# Substitutions in a minibinder against a Microlunatus KTSC domain

The target was a KTSC domain-containing protein from Microlunatus.

Target sequence: MPRERDGLPAMRRVESSSIRAVGYDSEHARLVIDFAGGGRYVYYGVPPSAYRELLAAESIGRHVNSVIKPRYPSESLNS

Starting binder sequence: SNLSRKEAEELVKEGLEKAKGAKRPKEFFDIMERYIPKLRKKLGLSDEDVKLLRSLMFSELIRRFNQ

A model of the two together, with the target as the first chain:
Amino acid sequence: MPRERDGLPAMRRVESSSIRAVGYDSEHARLVIDFAGGGRYVYYGVPPSAYRELLAAESIGRHVNSVIKPRYPSESLNS
Amino acid sequence: SNLSRKEAEELVKEGLEKAKGAKRPKEFFDIMERYIPKLRKKLGLSDEDVKLLRSLMFSELIRRFNQ
């Protein structure tokens, strides 16, 4: 799905109780997360290796909380 | 890639000055997004050079705004 809003990447659904979808922009190192409880966030400076580790995690939701959130600054988006 | 790390650090220094007043990660990112393409065009930088510049700028973004 190619749609970008404000130049942001297309979103993909994931299997997680806390996360609805993720999108990744490798050129600008931006990880976008759509949380099931509401709210969409952009995480800045996320390298491709960190994105691959997220997708490979046993629990994507746990990985976001334990690895992504502590390491990368974020901004709330209006989806 | 024709840029050494030291050359890349000097090139990003100007951009970091332009972004020094940024209070939020998005503001910093937006300033750098305007700056990097201008630098690429001015100097004819390769994709590899741009990736190096971006890595340095993202490292500074993380350092400044990591919560």
């Amino acid at each position: 799905m190619p749609r970008e809003r404000d130049g942001l990447p297309a979103m993909r659904r994931v299997e997680s109780s806390s996360i609805r979808a993720v999108g990744y922009d490798s050129e600008h190192a931006r990880l976008v997360i759509d949380f099931a409880g509401g709210g969409r966030y952009v995480y800045y400076g996320v390298p491709p290796s960190a994105y691959r580790e997220l997708l490979a995690a046993e629990s994507i939701g746990r990985h976001v909380n334990s690895v992504i959130k502590p390491r990368y600054p974020s901004e709330s988006l209006n989806s | 890639s024709n840029l050494s790390r030291k050359e890349a650090e000097e090139l990003v220094k100007e951009g970091l000055e332009k972004a020094k007043g940024a209070k939020r990660p998005k503001e910093f990112f937006d300033i750098m997004e305007r700056y990097i393409p201008k630098l690429r065009k001015k100097l004819g930088l390769s994709d590899e050079d741009v990736k190096l510049l971006r890595s340095l700028m993202f490292s500074e973004l993380i350092r400044r705004f990591n919560q």

All structures, and all judgments of whether a substitution helped, harmed or preserved binding, were computed rather than measured.

## 1. R24F

R24F ranked far lower than the starting design, which remained the incumbent. Arg24, in a binder loop, had rested against the target's Glu75 and formed a salt bridge with it, whereas phenylalanine found no lasting contact. A rigid, uncharged ring was probably a poor replacement for a long, positive side chain beside this carboxylate.

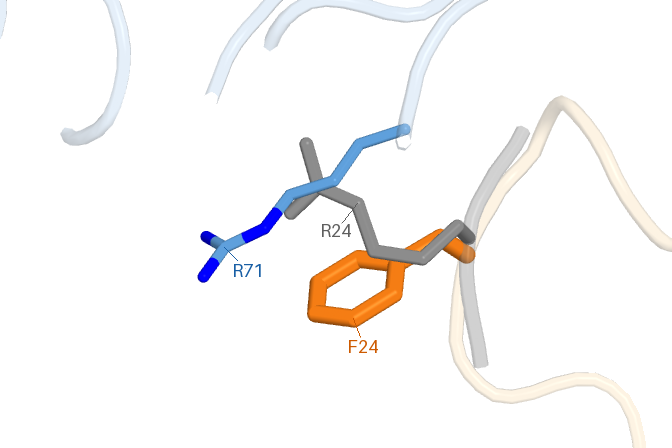
R24F near target Arg71, with the old binder laid onto the new pose, the old side chain in gray, the new in orange and the target in blue. In every panel, a dashed line is a polar contact in that particular model; the text goes by what most predictions agree on, which may be fewer bonds.

## 2. I62G

The I62G candidate also fell far below the incumbent. Ile62, in the binder's third helix, had packed against target Gly45 and Tyr72, and with glycine the complex could not be modelled reliably. Glycine removes the nonpolar side chain and tends to destabilize helices, and either effect may have contributed.

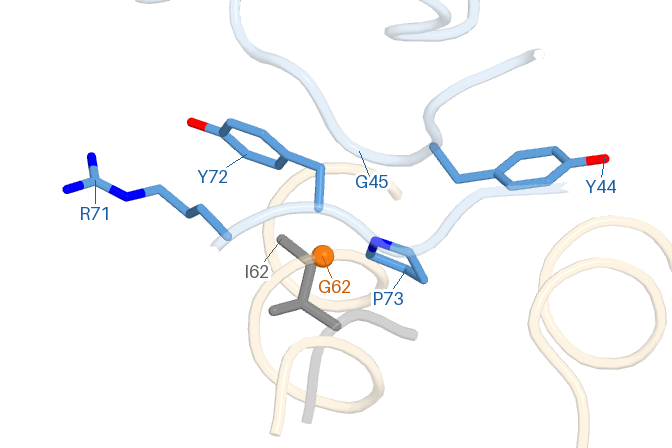
I62G with target Tyr44, Gly45, Arg71, Tyr72 and Pro73.

## 3. N66I

N66I ranked higher and became the incumbent. In the loop at the binder's C-terminal end, Asn66 had only grazed target Pro70, Arg71, Tyr72 and Pro73. Isoleucine settled against the same stretch. The proline and tyrosine rings and the aliphatic part of arginine offer nonpolar surface, which likely suited a branched hydrocarbon better than a polar amide.

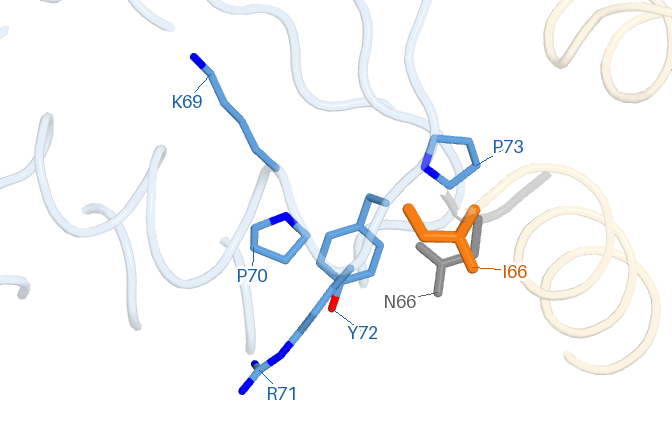
N66I beside the target segment from Lys69 to Pro73.

## 4. E33M

E33M ranked about level with the incumbent and was not kept. Glutamate and methionine at this second-helix position both lay against target His28, suggesting that the contact did not require a negative charge. Elsewhere, binder Arg54 gained a salt bridge to target Glu27, with no evident net benefit.

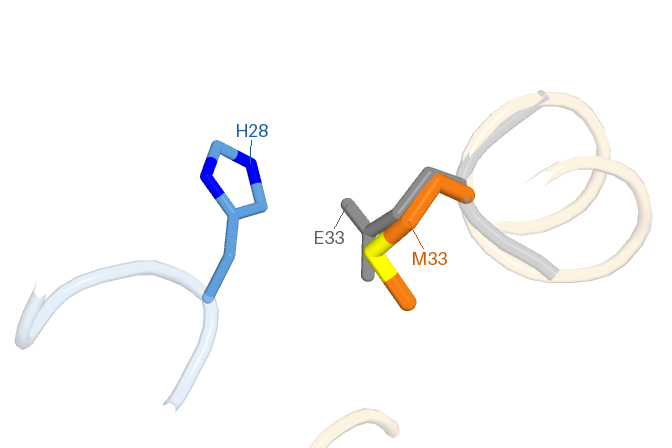
E33M next to target His28.

## 5. R24S

With R24S, the design ranked far lower. Serine formed a hydrogen bond to target Glu75, replacing the packing and salt bridge that arginine had made from the binder loop. A short, neutral hydrogen-bond donor was apparently not enough, pointing to a need for reach, positive charge or both.

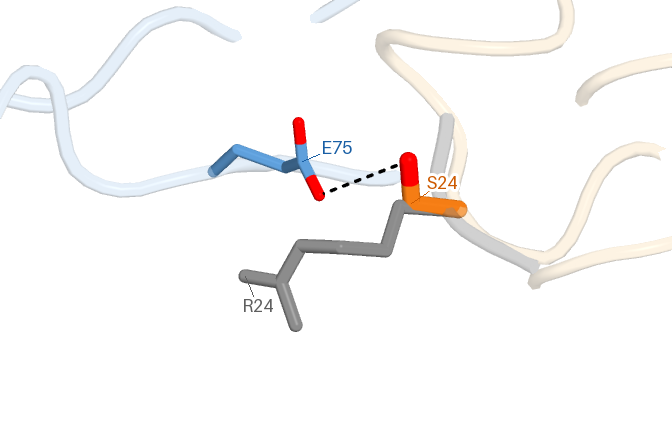
R24S with target Glu75.

## 6. F29L

F29L dropped far below the incumbent in rank. From the binder's second helix, Phe29 had contacted target His28, Arg30 and Tyr44, and the leucine candidate yielded no dependable binding pose. Leucine is also hydrophobic, so the loss suggested that these flat target side chains favored the size and shape of a phenyl ring.

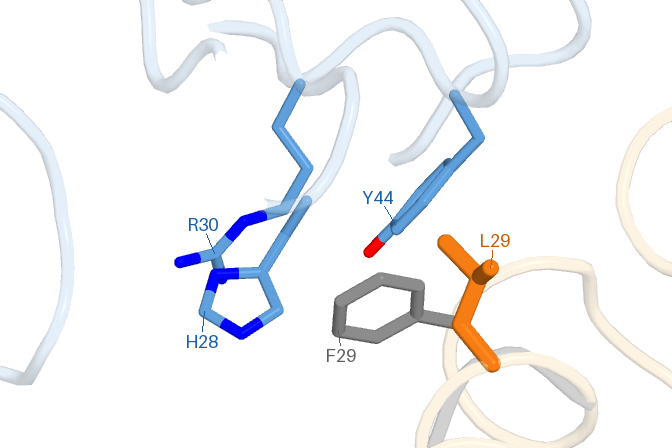
The F29L variant laid onto the earlier design's pose, with target His28, Arg30 and Tyr44.

## 7. R64K

The R64K candidate ranked higher, giving a new incumbent that carried N66I/R64K. Neither arginine nor lysine at this third-helix position engaged the target consistently, and the positive charge was preserved. The contacts did not explain the gain.

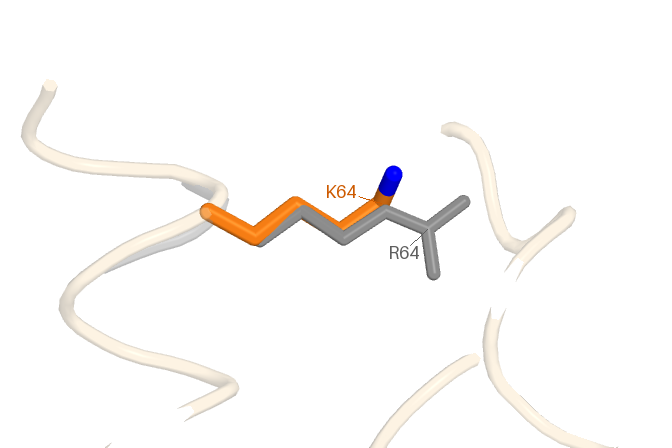
R64K, with no target residue close enough to be drawn.

## 8. F29H

F29H ranked far lower than the new incumbent. Histidine still lay against target Arg30 and Tyr44, but exchanged packing on target His28 for a hydrogen bond to its backbone. Binder Lys26 also gained contact with target Tyr44, while binder Ile62 lost contact with target Pro73. A smaller, more polar ring seemed unable to replace phenylalanine, even with an added hydrogen bond.

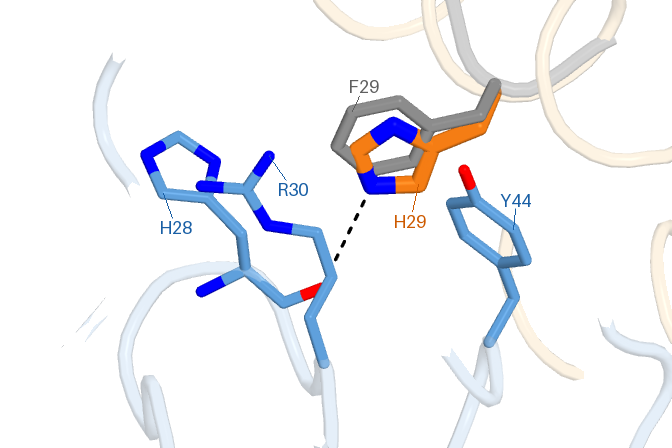
F29H among target His28, Arg30 and Tyr44.

## 9. I66Q

I66Q ranked lower, so isoleucine was retained. In the incumbent, this binder loop residue packed against target Arg71, Tyr72 and Pro73, whereas glutamine merely brushed Pro70, Arg71 and Pro73. A salt bridge from binder Arg54 to target Glu27 and a contact from binder Ile62 to target Gly45 appeared but did not compensate. Both amides had now trailed isoleucine, supporting a preference for a nonpolar side chain here.

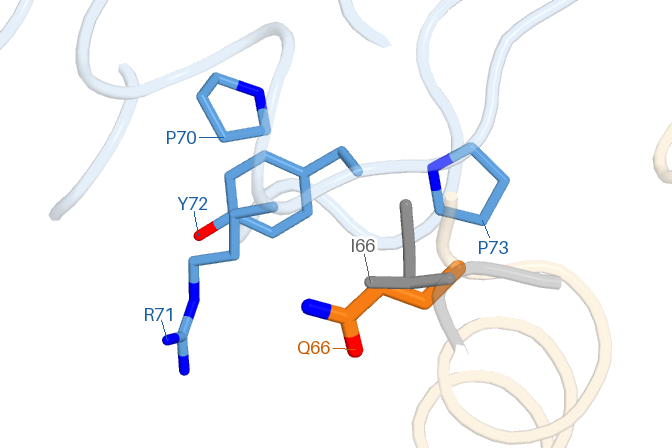
I66Q alongside target Pro70, Arg71, Tyr72 and Pro73.

## 10. P25R

The P25R substitution placed the design far lower. Pro25, early in the binder's second helix, had fitted against target Tyr44, Pro73 and Glu75. With arginine, the binder's placement on the target became uncertain. Proline's compact ring may have both filled this site and steadied the backbone, roles that a long, flexible, charged residue would serve poorly.

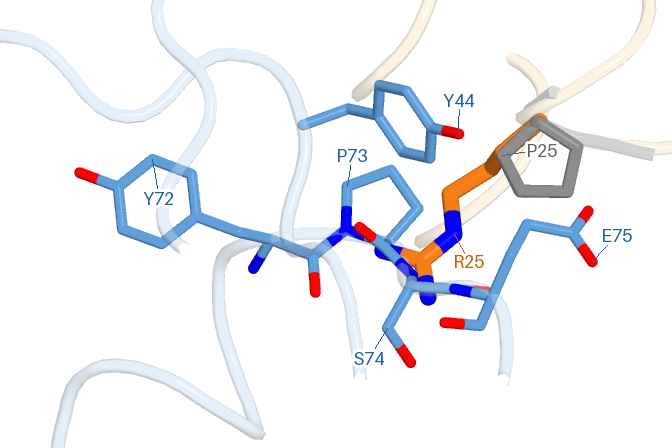
The P25R variant laid onto the earlier design's pose, with target Tyr44 and Tyr72 through Glu75.

## 11. F58N

F58N ranked higher and was carried forward, making the incumbent N66I/R64K/F58N. Phe58, in the binder's third helix, had touched target His28, Ala29, Tyr44 and Gly45, of which asparagine kept only Gly45. Meanwhile binder Arg54, one helical turn away, came to rest against target Glu27 and His28 and formed a salt bridge with Glu27.

Removing the bulky ring may have let Arg54 fit more closely against this target loop. The salt bridge alone was an unlikely explanation, since it had also appeared with E33M and I66Q, neither of which ranked higher.

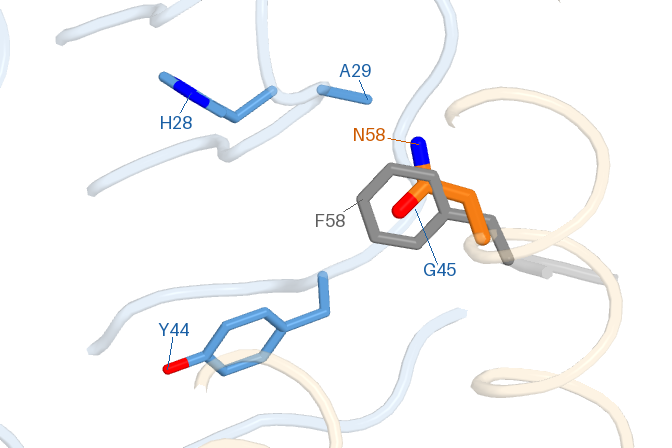
F58N with target His28, Ala29, Tyr44 and Gly45.

## 12. K18F

K18F left the ranking essentially unchanged and was not adopted. Neither side chain at this first-helix position held a contact with the target. Elsewhere, binder Lys26 gained a salt bridge to target Asp6 and lost its packing against target Glu75, while binder Asp30 came near the like-charged Asp6. These changes may have offset one another.

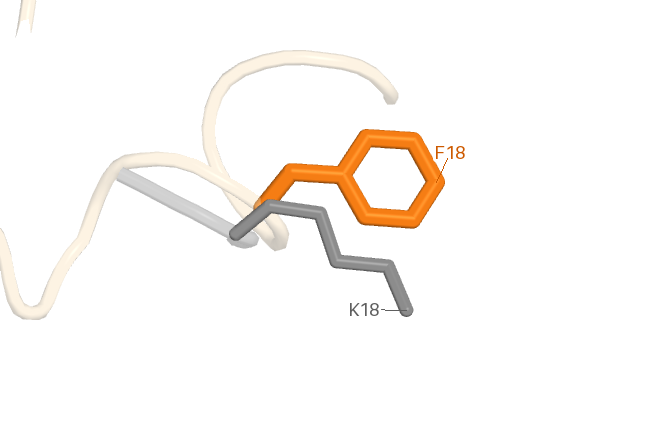
K18F, with no target residue near enough to show.

## 13. E60A

The E60A candidate ranked on a par with the incumbent, which stayed in place. Glu60 lay in the binder's third helix but had no stable partner on the target, and alanine acquired none. The carboxylate appeared dispensable for predicted binding.

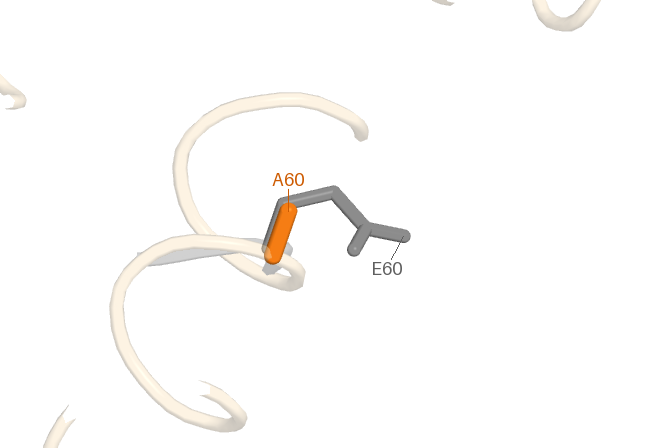
E60A, with no target residue within drawing range.

## 14. E14K

E14K made no appreciable difference to the rank and was set aside. It reversed a charge in the binder's first helix, where neither residue maintained contact with the target. The position was probably too far removed from the interface for its charge to matter.

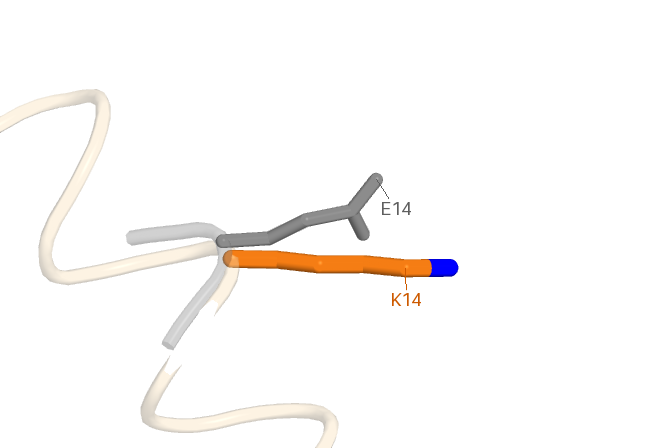
E14K, with no target residue close enough to appear.

## 15. F29L

Tried again on the N66I/R64K/F58N incumbent, F29L once more ranked far lower. This time a pose was obtained, in which leucine kept the contact with target Tyr44 but lost those with target His28 and Arg30. Binder Lys26 also lost its backbone hydrogen bond and packing with target Glu75, and binder Glu33 no longer touched target His28. These wider losses suggested that Phe29 helped seat the second helix as a whole.

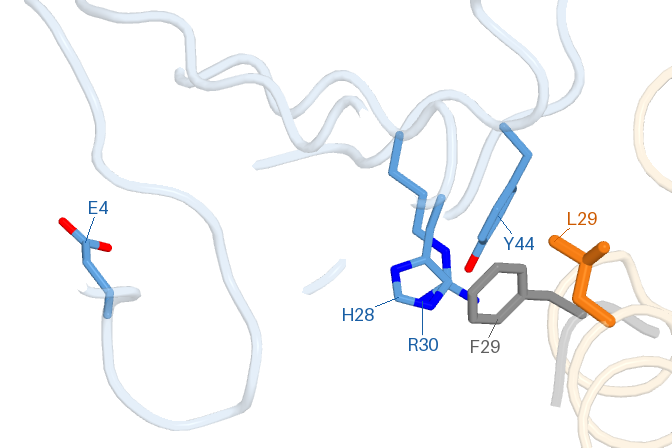
F29L with target Glu4, His28, Arg30 and Tyr44.

## 16. K38E

K38E ranked about the same, leaving the incumbent unchanged. Although Lys38 belonged to the binder's second helix, neither it nor glutamate made a persistent target contact. That likely explained why a charge reversal was tolerated in a helix that was sensitive elsewhere.

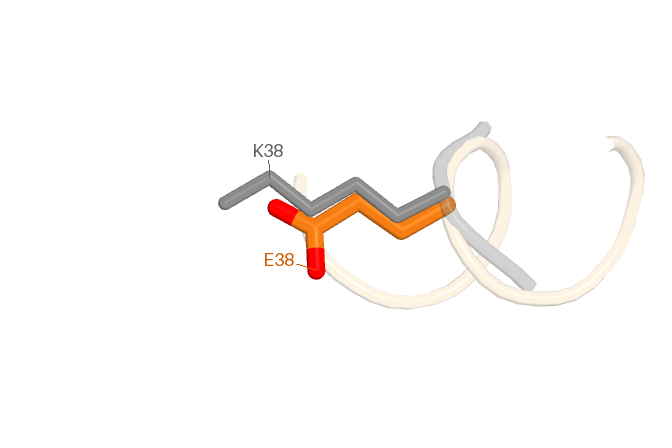
K38E, with no target residue near enough to be included.

## 17. L61I

L61I roughly tied with the incumbent and was not retained. From the binder's third helix, Leu61 had reached target Tyr44 and Pro73, while isoleucine reached only Tyr44. A nonpolar side chain of the same size seemed sufficient, despite its different branching and the lost proline contact.

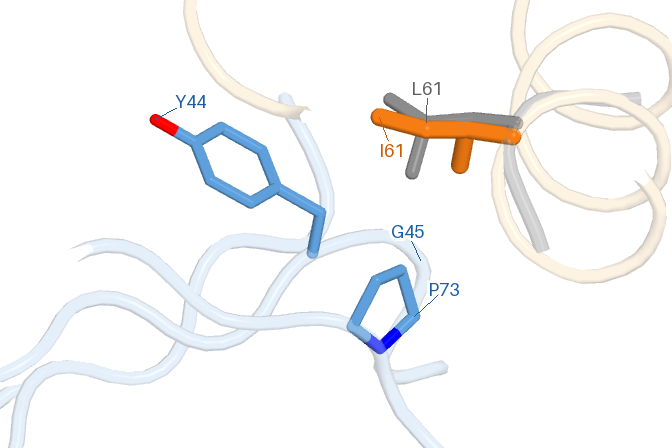
L61I near target Tyr44, Gly45 and Pro73.

## 18. R24K

R24K ranked close to the incumbent and did not replace it. Lysine in the binder loop still lay against target Glu75, although the salt bridge was absent and binder Lys26 lost its packing on that glutamate. Set against the large drops with phenylalanine and serine, this suggested that a long, positive side chain near Glu75 mattered more than arginine's particular salt bridge.

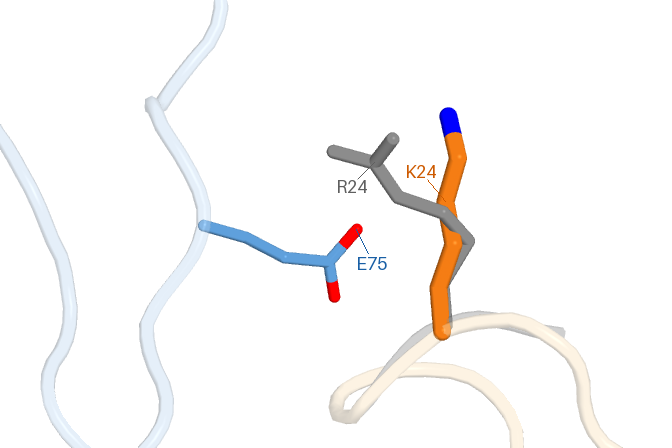
R24K beside target Glu75.

## Final design and target preferences

The best design carried F58N/R64K/N66I. It ranked far higher than the starting design, and its interface was predicted with confidence.

Final binder sequence: SNLSRKEAEELVKEGLEKAKGAKRPKEFFDIMERYIPKLRKKLGLSDEDVKLLRSLMNSELIRKFIQ

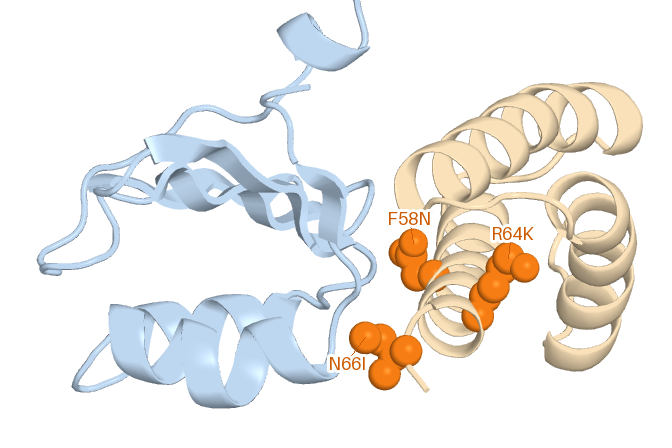
The final complex, with the target in pale blue, the binder in pale orange and the side chains that differ from the start as orange spheres.

The predictions favored a largely nonpolar binder face over target Tyr44, Gly45, Tyr72 and Pro73. On the binder, this meant a compact proline at 25, a phenyl ring at 29 that also reached target His28 and Arg30, isoleucine at 62 and 66, and either leucine or isoleucine at 61. Binder Phe65 also covered target Pro73 but was never varied.

Around that face, the predictions favored arginine or lysine at binder position 24, beside target Glu75, and asparagine over phenylalanine at 58. Binder Lys26 made a backbone hydrogen bond to target Glu75 and binder Arg54 paired with target Glu27, although neither was tested by substitution. Lysine was preferred at binder position 64 for no reason visible in the contacts, and the substitutions tried at 14, 18, 33, 38 and 60 made little difference.

For predicted binding, the binder residues to avoid were phenylalanine or serine at 24, arginine at 25, leucine or histidine at 29, glycine at 62 and a polar amide at 66.